The target was a ribulose-5-phosphate 4-epimerase related epimerase/aldolase from Pseudomonadota, possibly one domain of it.

Target sequence: MAVAACEDGLLQLNQISTEFYQRVGYHPYEGVAFDLDERARIQRSLGNNIAMILQSHGLLSVGRTVADAFYIMYYLNRACEIQMATAQLAALSPIHTIAPHLSQHACEQLNGRGA

Starting minibinder: SGRDFFIKLDPETNQIFVRVVEPADEDDIETLRSLGREFGFSFILYYFDEDGDLRTVRYDPDDDEIFN

Predicted structure:
Amino acid sequence: MAVAACEDGLLQLNQISTEFYQRVGYHPYEGVAFDLDERARIQRSLGNNIAMILQSHGLLSVGRTVADAFYIMYYLNRACEIQMATAQLAALSPIHTIAPHLSQHACEQLNGRGA
Amino acid sequence: SGRDFFIKLDPETNQIFVRVVEPADEDDIETLRSLGREFGFSFILYYFDEDGDLRTVRYDPDDDEIFN
């Protein structure tokens, strides 16, 4: 399961993962359905992030529109799938990660802060 | 808070659970249906109606139908 491959952190492997640089939190799993009090706990854990990896169990995203929240969820899941595939390839050849300063620069460009 | 829509993904079933801060409107529901159809996700939408009661809307892409 791709999300499980990212429990210890989303690696900076590609442009998709750079969009999430320092924008993803990590939170214990609390079940698949929302409960009435979960909003406050989620907001505290989320902080300024746009998504969370729910350790061993799933993803959570947030957005101002339903489409934004969906695409954040979708692309974070895709980044996890790529990381899982990359880990399988690492058994065959070395992999390279993007340096933190380059991930920060790419994230700023994609979010308009680098301009 | 400054965020209105929360989505959880269950990767074992490709099911999403959506919550809105305010009552969902027909445009939000149609947007979810279009995304579920396009990407093959089912969803369960949770929202509170004007009386404060919890409501659910469900979608299954195999049936392409919305259920209350």
């Amino acid at each position: 399961m791709a999300v499980a491959a990212c429990e210890d952190g989303l690696l900076q492997l590609n442009q998709i993962s750079t969009e999430f640089y320092q924008r993803v939190g990590y939170h214990p799993y609390e079940g698949v359905a929302f409960d009435l009090d979960e909003r406050a706990r989620i907001q505290r854990s989320l902080g300024n992030n746009i998504a969370m990896i729910l350790q061993s169990h799933g993803l959570l995203s947030v957005g101002r529109t339903v489409a934004d929240a969906f695409y954040i969820m979708y692309y974070l899941n895709r980044a996890c799938e790529i990381q899982m595939a990359t880990a399988q390839l690492a058994a065959l050849s070395p992999i390279h990660t993007i340096a933190p300063h380059l991930s920060q620069h790419a994230c700023e460009q994609l979010n308009g802060r680098g301009a | 808070s400054g965020r209105d829509f929360f989505i959880k993904l269950d990767p074992e079933t490709n099911q999403i659970f959506v919550r809105v801060v305010e009552p969902a409107d027909e445009d939000d529901i149609e947007t979810l249906r279009s995304l579920g159809r396009e990407f093959g996700f089912s969803f369960i939408l949770y929202y509170f109606d004007e009386d404060g009661d919890l409501r659910t809307v469900r979608y299954d892409p195999d049936d392409d139908e919305i259920f209350n």

All structures and binding changes here were computed from predicted interfaces, not measured.

The first mutant of the binder carried L9E and L35F. L9, on the first strand, had packed against target L59, M73 and N77, and helix residue L35 against target F70 and Y71. After these edits, the binder was predicted to bind far more loosely than the baseline, the best design so far. No reliable pose emerged, perhaps because glutamate put a charge on a largely nonpolar patch.

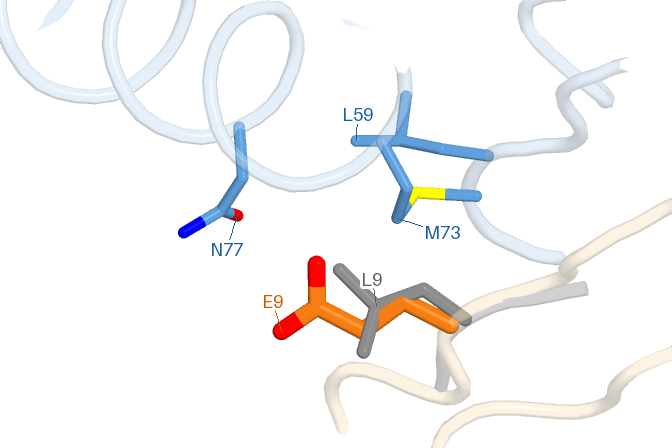
L9E beside target L59, M73 and N77, with the old side chain gray, the new one orange and target residues blue. Throughout, dashed lines are the polar contacts of just the one model drawn; some don't hold up in repeat predictions, and the text doesn't count them.

L9A, F17V and L32G shortened side chains that had rested on target L59, M73 and N77, on target V32 and F34, and on target V66, respectively. The predicted outcome against the baseline was a large loss. The binder could not be placed with confidence, plausibly because so much hydrophobic surface went at once.

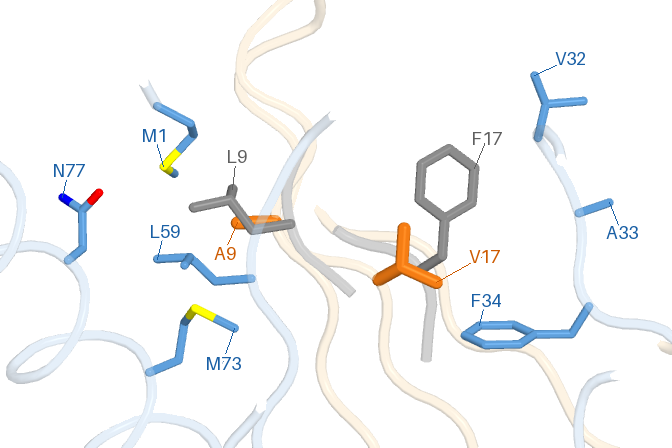
L9A and F17V with target V32, F34, L59, M73 and N77.

R3T, F5N and D28E came next. Loop residue R3 had lain against target L46 and V62 and hydrogen-bonded to the backbone of target G47 and N49. F5 had covered target R64, T65 and V66, while D28 only grazed target V66. This mutant sharply reduced modelled binding and left the pose uncertain. Threonine probably lacked arginine's reach, and asparagine the ring's broad face.

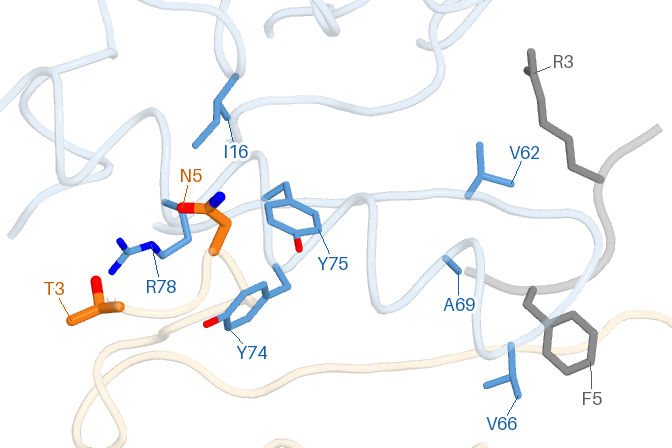
F5N and R3T, laid onto the earlier design's pose, with target residues including V62, V66 and A69.

L35E and F41W changed the binder's contacts with target F70 and Y71, and with target F70 and Y74, respectively. Afterward, binding was expected to be much weaker, and no dependable pose was found. A carboxylate against aromatic rings was a likely liability, though tryptophan might also have crowded them.

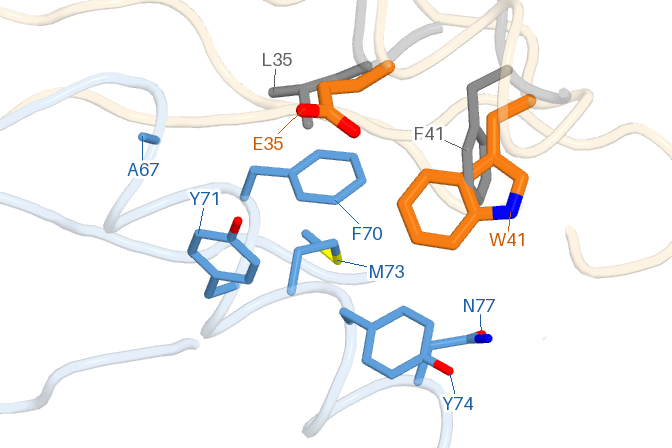
F41W and L35E with target F70, Y71 and Y74.

F5L, L9E and F41M altered the positions facing target R64 through V66, target L59, M73 and N77, and target F70 and Y74. The computed result was a loss, with a shifted pose. M41 kept its partners, but L5 held only target V66, E9 made little contact, and binder R3 lost its hydrogen bonds. Positions 5 and 9 also lost their backbone pairing with the target, suggesting that the strand had loosened.

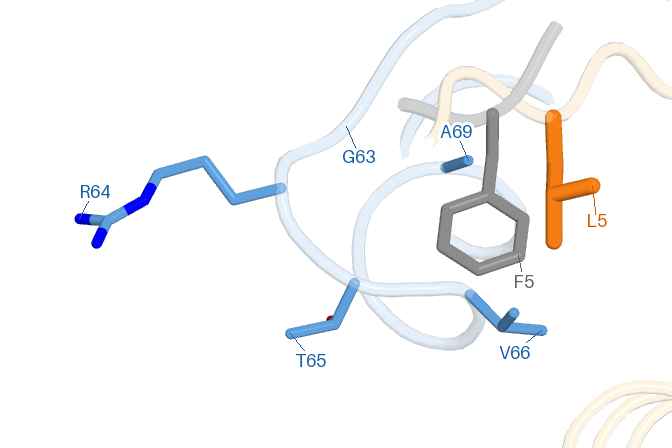
F5L with target G63, R64, T65, V66 and A69.

D10L changed a loop residue that brushed target V32, alongside F17L and F41N, whose rings had met target V32 and F34, and target F70 and Y74. The mutant greatly weakened predicted binding and yielded no trustworthy pose. Polar asparagine was probably a poor partner for the target's rings.

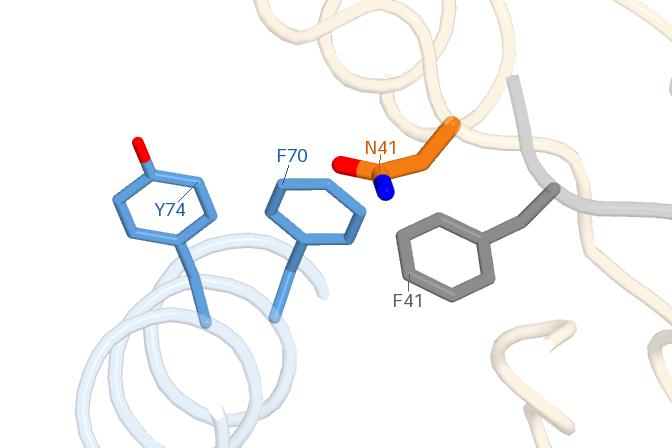
F41N with target F70 and Y74.

R3V was combined with V18Y and F39T. R3 had reached target L46 through N49 and V62, V18 had skimmed target F34 and V66, and F39 had nestled among target F70, Y71 and Y74. After the edits, the binder was modelled as binding far more loosely, with its placement unresolved. Valine could not replace arginine's side-chain hydrogen bonds, and threonine likely left the rings uncovered.

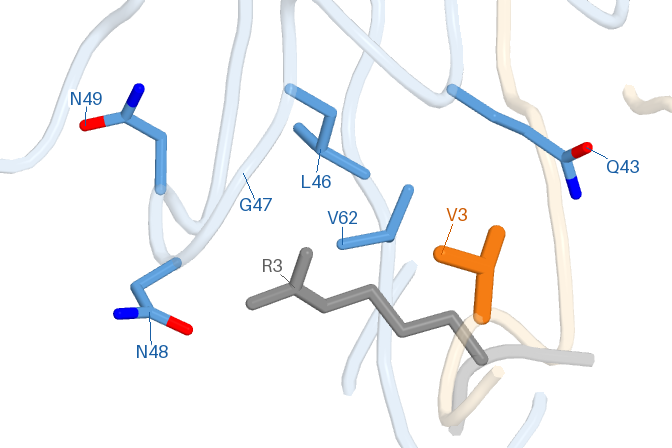
R3V with target L46, G47, N49 and V62.

The next mutant carried D4Q, F6L and P11E. D4 had paired with target G63 through the backbone, F6 had packed on target F34, I42, Q43 and V62, and P11 on target M1. The predicted outcome was a heavy loss, without a credible pose. Leucine may have underfilled the ring's site, or the loop may have needed proline's stiffness.

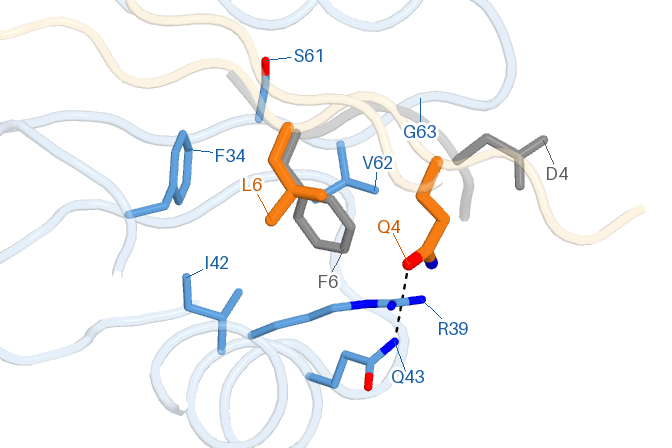
F6L and D4Q with target F34, I42, Q43, V62 and G63.

G2S, F5P and K8R followed. G2 had grazed target R64, and F5 had paired with target G63. K8 had lain on target F34, L54 and L60, with a salt bridge to target E38 and a hydrogen bond to target G31. This mutant cut computed binding severely and had no well-defined pose. Proline lacks a backbone NH, so it probably disrupted strand pairing.

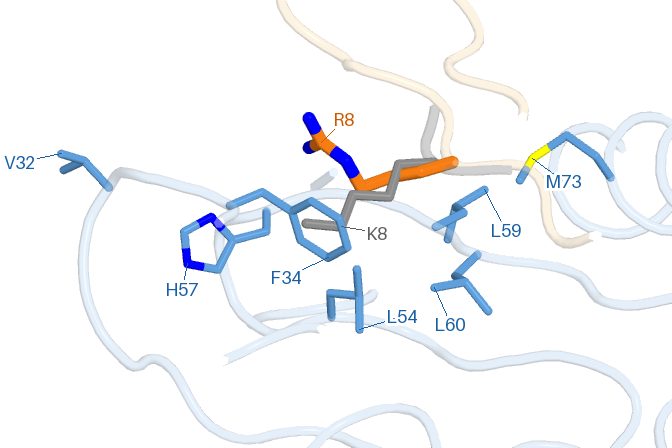
K8R with target F34, L54, H57 and L60.

R3W, K8E and F17Y replaced the arginine bonded to target G47 and N49, the lysine bridged to target E38, and the ring on target V32 and F34. Afterward, the binder was predicted to bind more loosely. W3 lay on target V62, G63 and R64, E8 touched target L54 and hydrogen-bonded to target H57, and Y17 had no lasting contact. The new contacts apparently did not repay the lost ones.

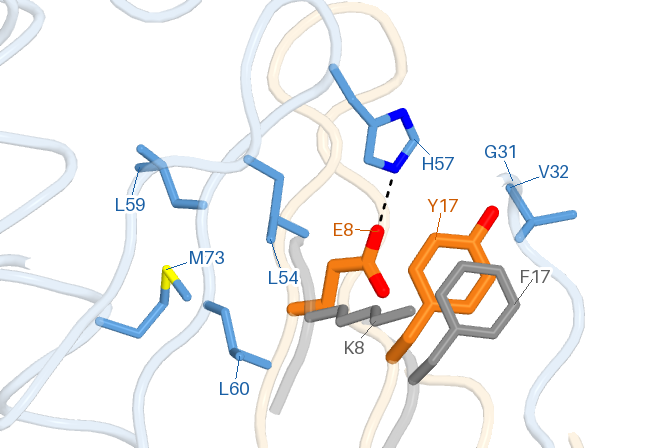
K8E and F17Y with target V32, L54, H57 and L60.

D4R changed a residue paired with target G63. It came with R19Y on the second strand, where arginine had touched target F34 and bonded to the backbone of target D35. The modelled outcome was a gain, and this mutant became the baseline. R4 kept the pairing, Y19 packed on target F34 and R39, and binder I16 reached target M73. Tyrosine may have suited those aromatic and cationic neighbours, though its effect was not isolated.

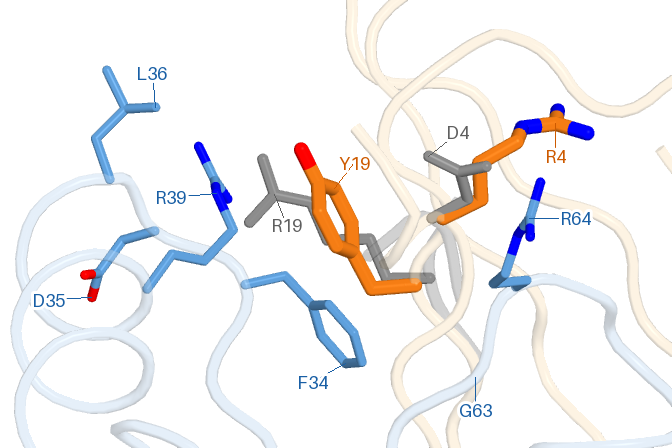
R19Y and D4R with target F34, D35, R39 and G63.

K8E returned with I16W and G36A. K8 still bridged to target E38, I16 lay on target F70 and M73, and G36 had no steady partner. The mutant improved predicted binding, and all three edits were carried forward. E8 again bonded to target H57, W16 kept isoleucine's partners, and A36 stayed off the target. The larger ring may have buried more surface, and alanine may have steadied the helix. K8E had now appeared in both a loss and a gain, leaving its own effect unclear.

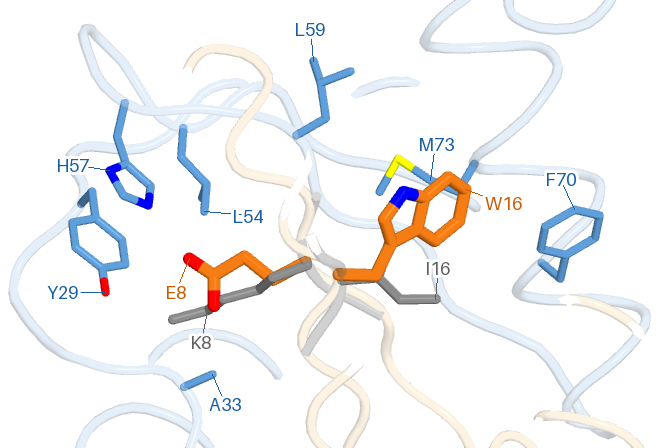
K8E and I16W with target L54, H57, F70 and M73.

Q15I, E30R and T56V changed residues with no persistent target contact. After these edits, the binder was expected to bind about as before, and the baseline stayed. The new side chains also stayed clear of the target, which probably explained the indifference.

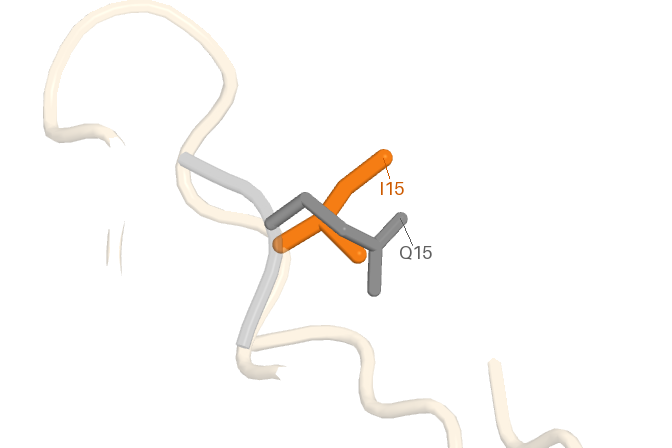
Q15I, with no target residue close enough to be drawn.

F6E, L9I and E12L edited residues that had touched target Q43 and V62, target L59, M73 and N77, and target M1, respectively. The computed outcome was a large loss. E6 gained a salt bridge to target R39 and a hydrogen bond to target Q43, but I9 lost its backbone bond to target L59, and L12 made no stable contact. The polar gains seemingly could not offset the lost ring and pairing.

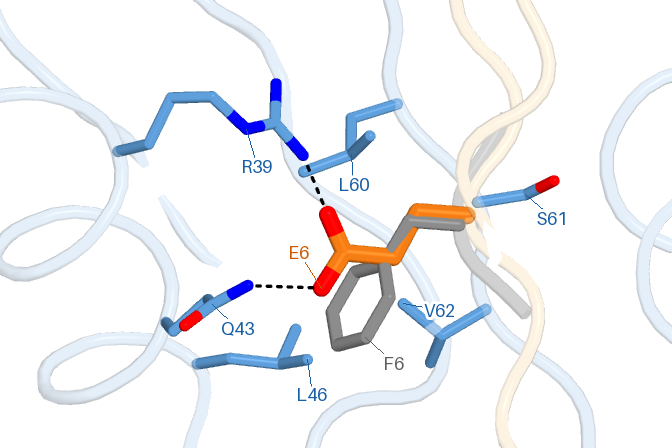
F6E with target R39, Q43 and V62.

L9F, Q15I and F41I came next. L9 had paired with target L59 and packed on target M73 and N77, Q15 had no partner, and F41 rested on target F70. This mutant strengthened modelled binding and became the baseline. F9 and I41 kept those contacts, while binder W16 reached target Y74, binder L32 reached target F70, and binder R3 regained target L46. Since I15 again touched nothing, a better fit at position 9 or 41 seemed the likelier cause.

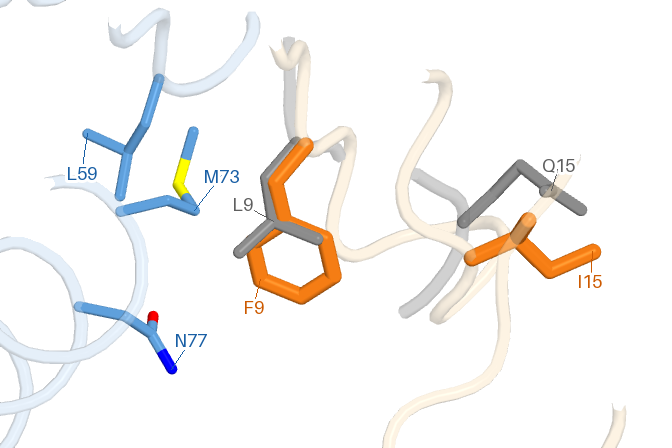
L9F and Q15I with target L59, M73 and N77.

D10E lengthened a side chain lying on target H57, and A36D changed one that grazed target F70. Afterward, the binder was predicted to bind much more loosely. E10 added a hydrogen bond to target H57, but binder L32 lost target F70 and binder L35 lost target A67. D36 had no steady contact, and its charge may have unsettled the helix.

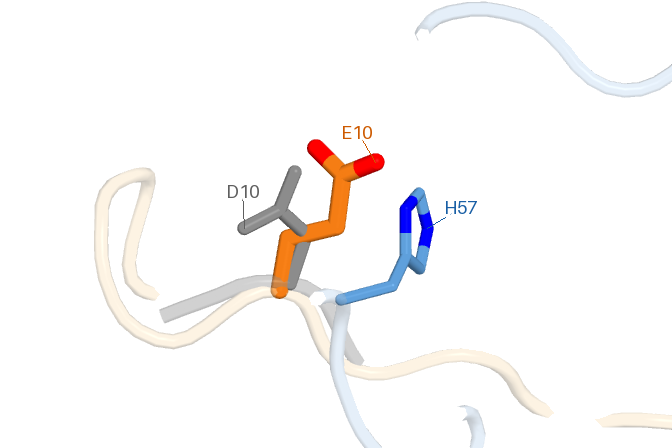
D10E with target H57.

E8W, D10T and F39W changed residues resting on target F34, on target H57, and on target F70, Y71 and Y74. The predicted outcome was a steep loss. W8 moved to target L60, while T10 and W39 kept their partners, so the contacts did not explain the drop.

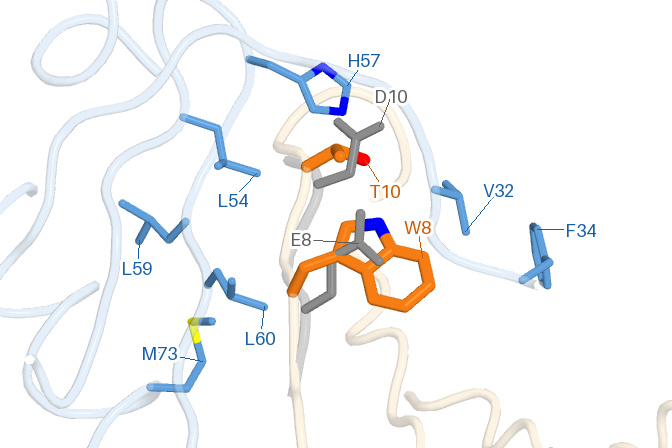
E8W and D10T with target F34, H57 and L60.

F9M, A36Y and F39Q edited the ring on target M73 and N77, the alanine near target F70, and the ring among target F70, Y71 and Y74. The mutant reduced computed binding greatly. M9 kept its contacts and Y36 found none, while Q39 retained only target F70, and binder L32 and L35 each lost a partner. Weaker hydrophobic packing along the helix was the likely reason.

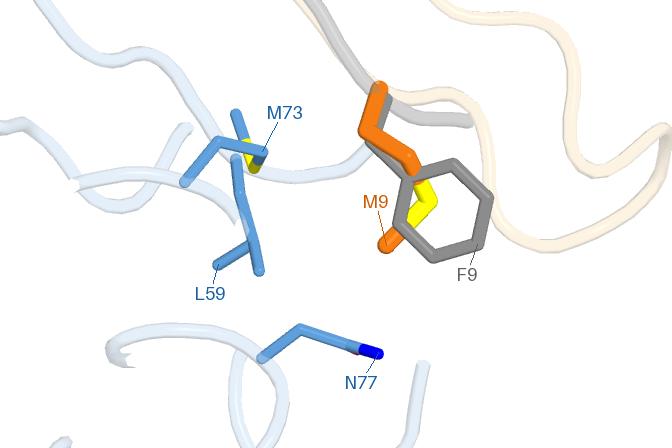
F9M with target L59, M73 and N77.

F9G removed the ring on target M73 and N77, and L32I reshaped a side chain on target V66 and F70. After these edits, the binder was expected to bind more loosely. I32 kept both partners, whereas G9 kept only the backbone bond to target L59, pointing to the emptied site as the probable cost.

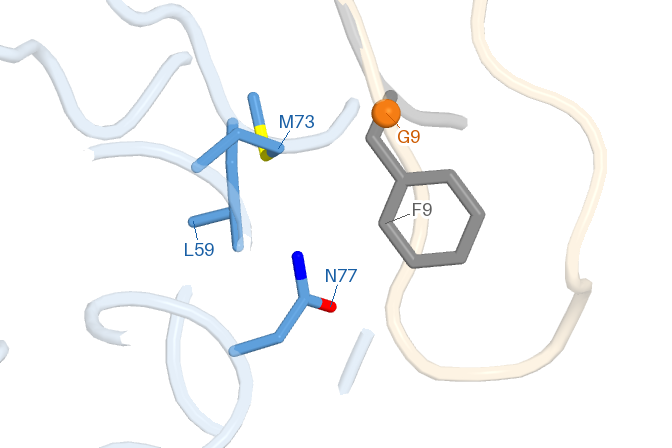
F9G with target L59, M73 and N77.

The best design carried D4R, K8E, L9F, Q15I, I16W, R19Y, G36A and F41I. It was predicted to bind far better than the start, with a confidently modelled interface, although Y19 was no longer among its steady contacts.

Best design: SGRRFFIEFDPETNIWFVYVVEPADEDDIETLRSLAREFGISFILYYFDEDGDLRTVRYDPDDDEIFN

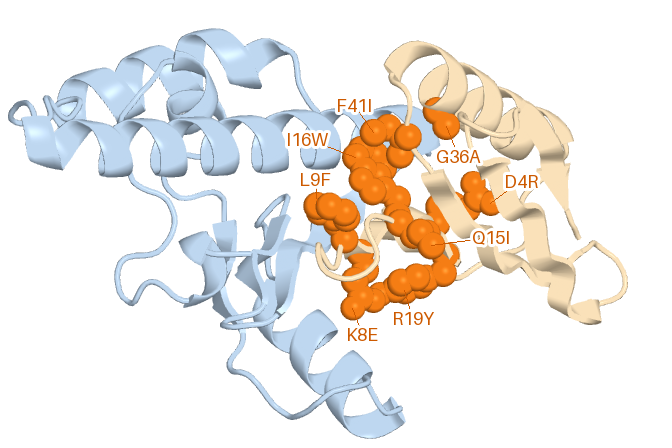
The whole final complex, with the target pale blue, the binder pale orange and side chains that differ from the start as orange spheres.

The predictions favored a binder strand whose positions 4, 5, 7 and 9 paired with the backbone of target G63, S61 and L59. Along it, they favored phenylalanine at 5 and 6, isoleucine (never varied) at 7, and a large hydrophobe such as phenylalanine at 9. Binder R3 anchored one end through the backbone of target G47 and N49. Target V66, F70, Y71, M73 and Y74 were best covered by nonpolar side chains: binder W16, L32, L35, F39 and I41, with a small alanine nearby at 36.

The predictions disfavored proline in the paired strand, replacing binder R3, and tiny or polar residues at the main packing positions. Added hydrogen bonds or salt bridges did not rescue mutants that lost packing. Because every mutant combined edits, these preferences remained inferences about individual positions.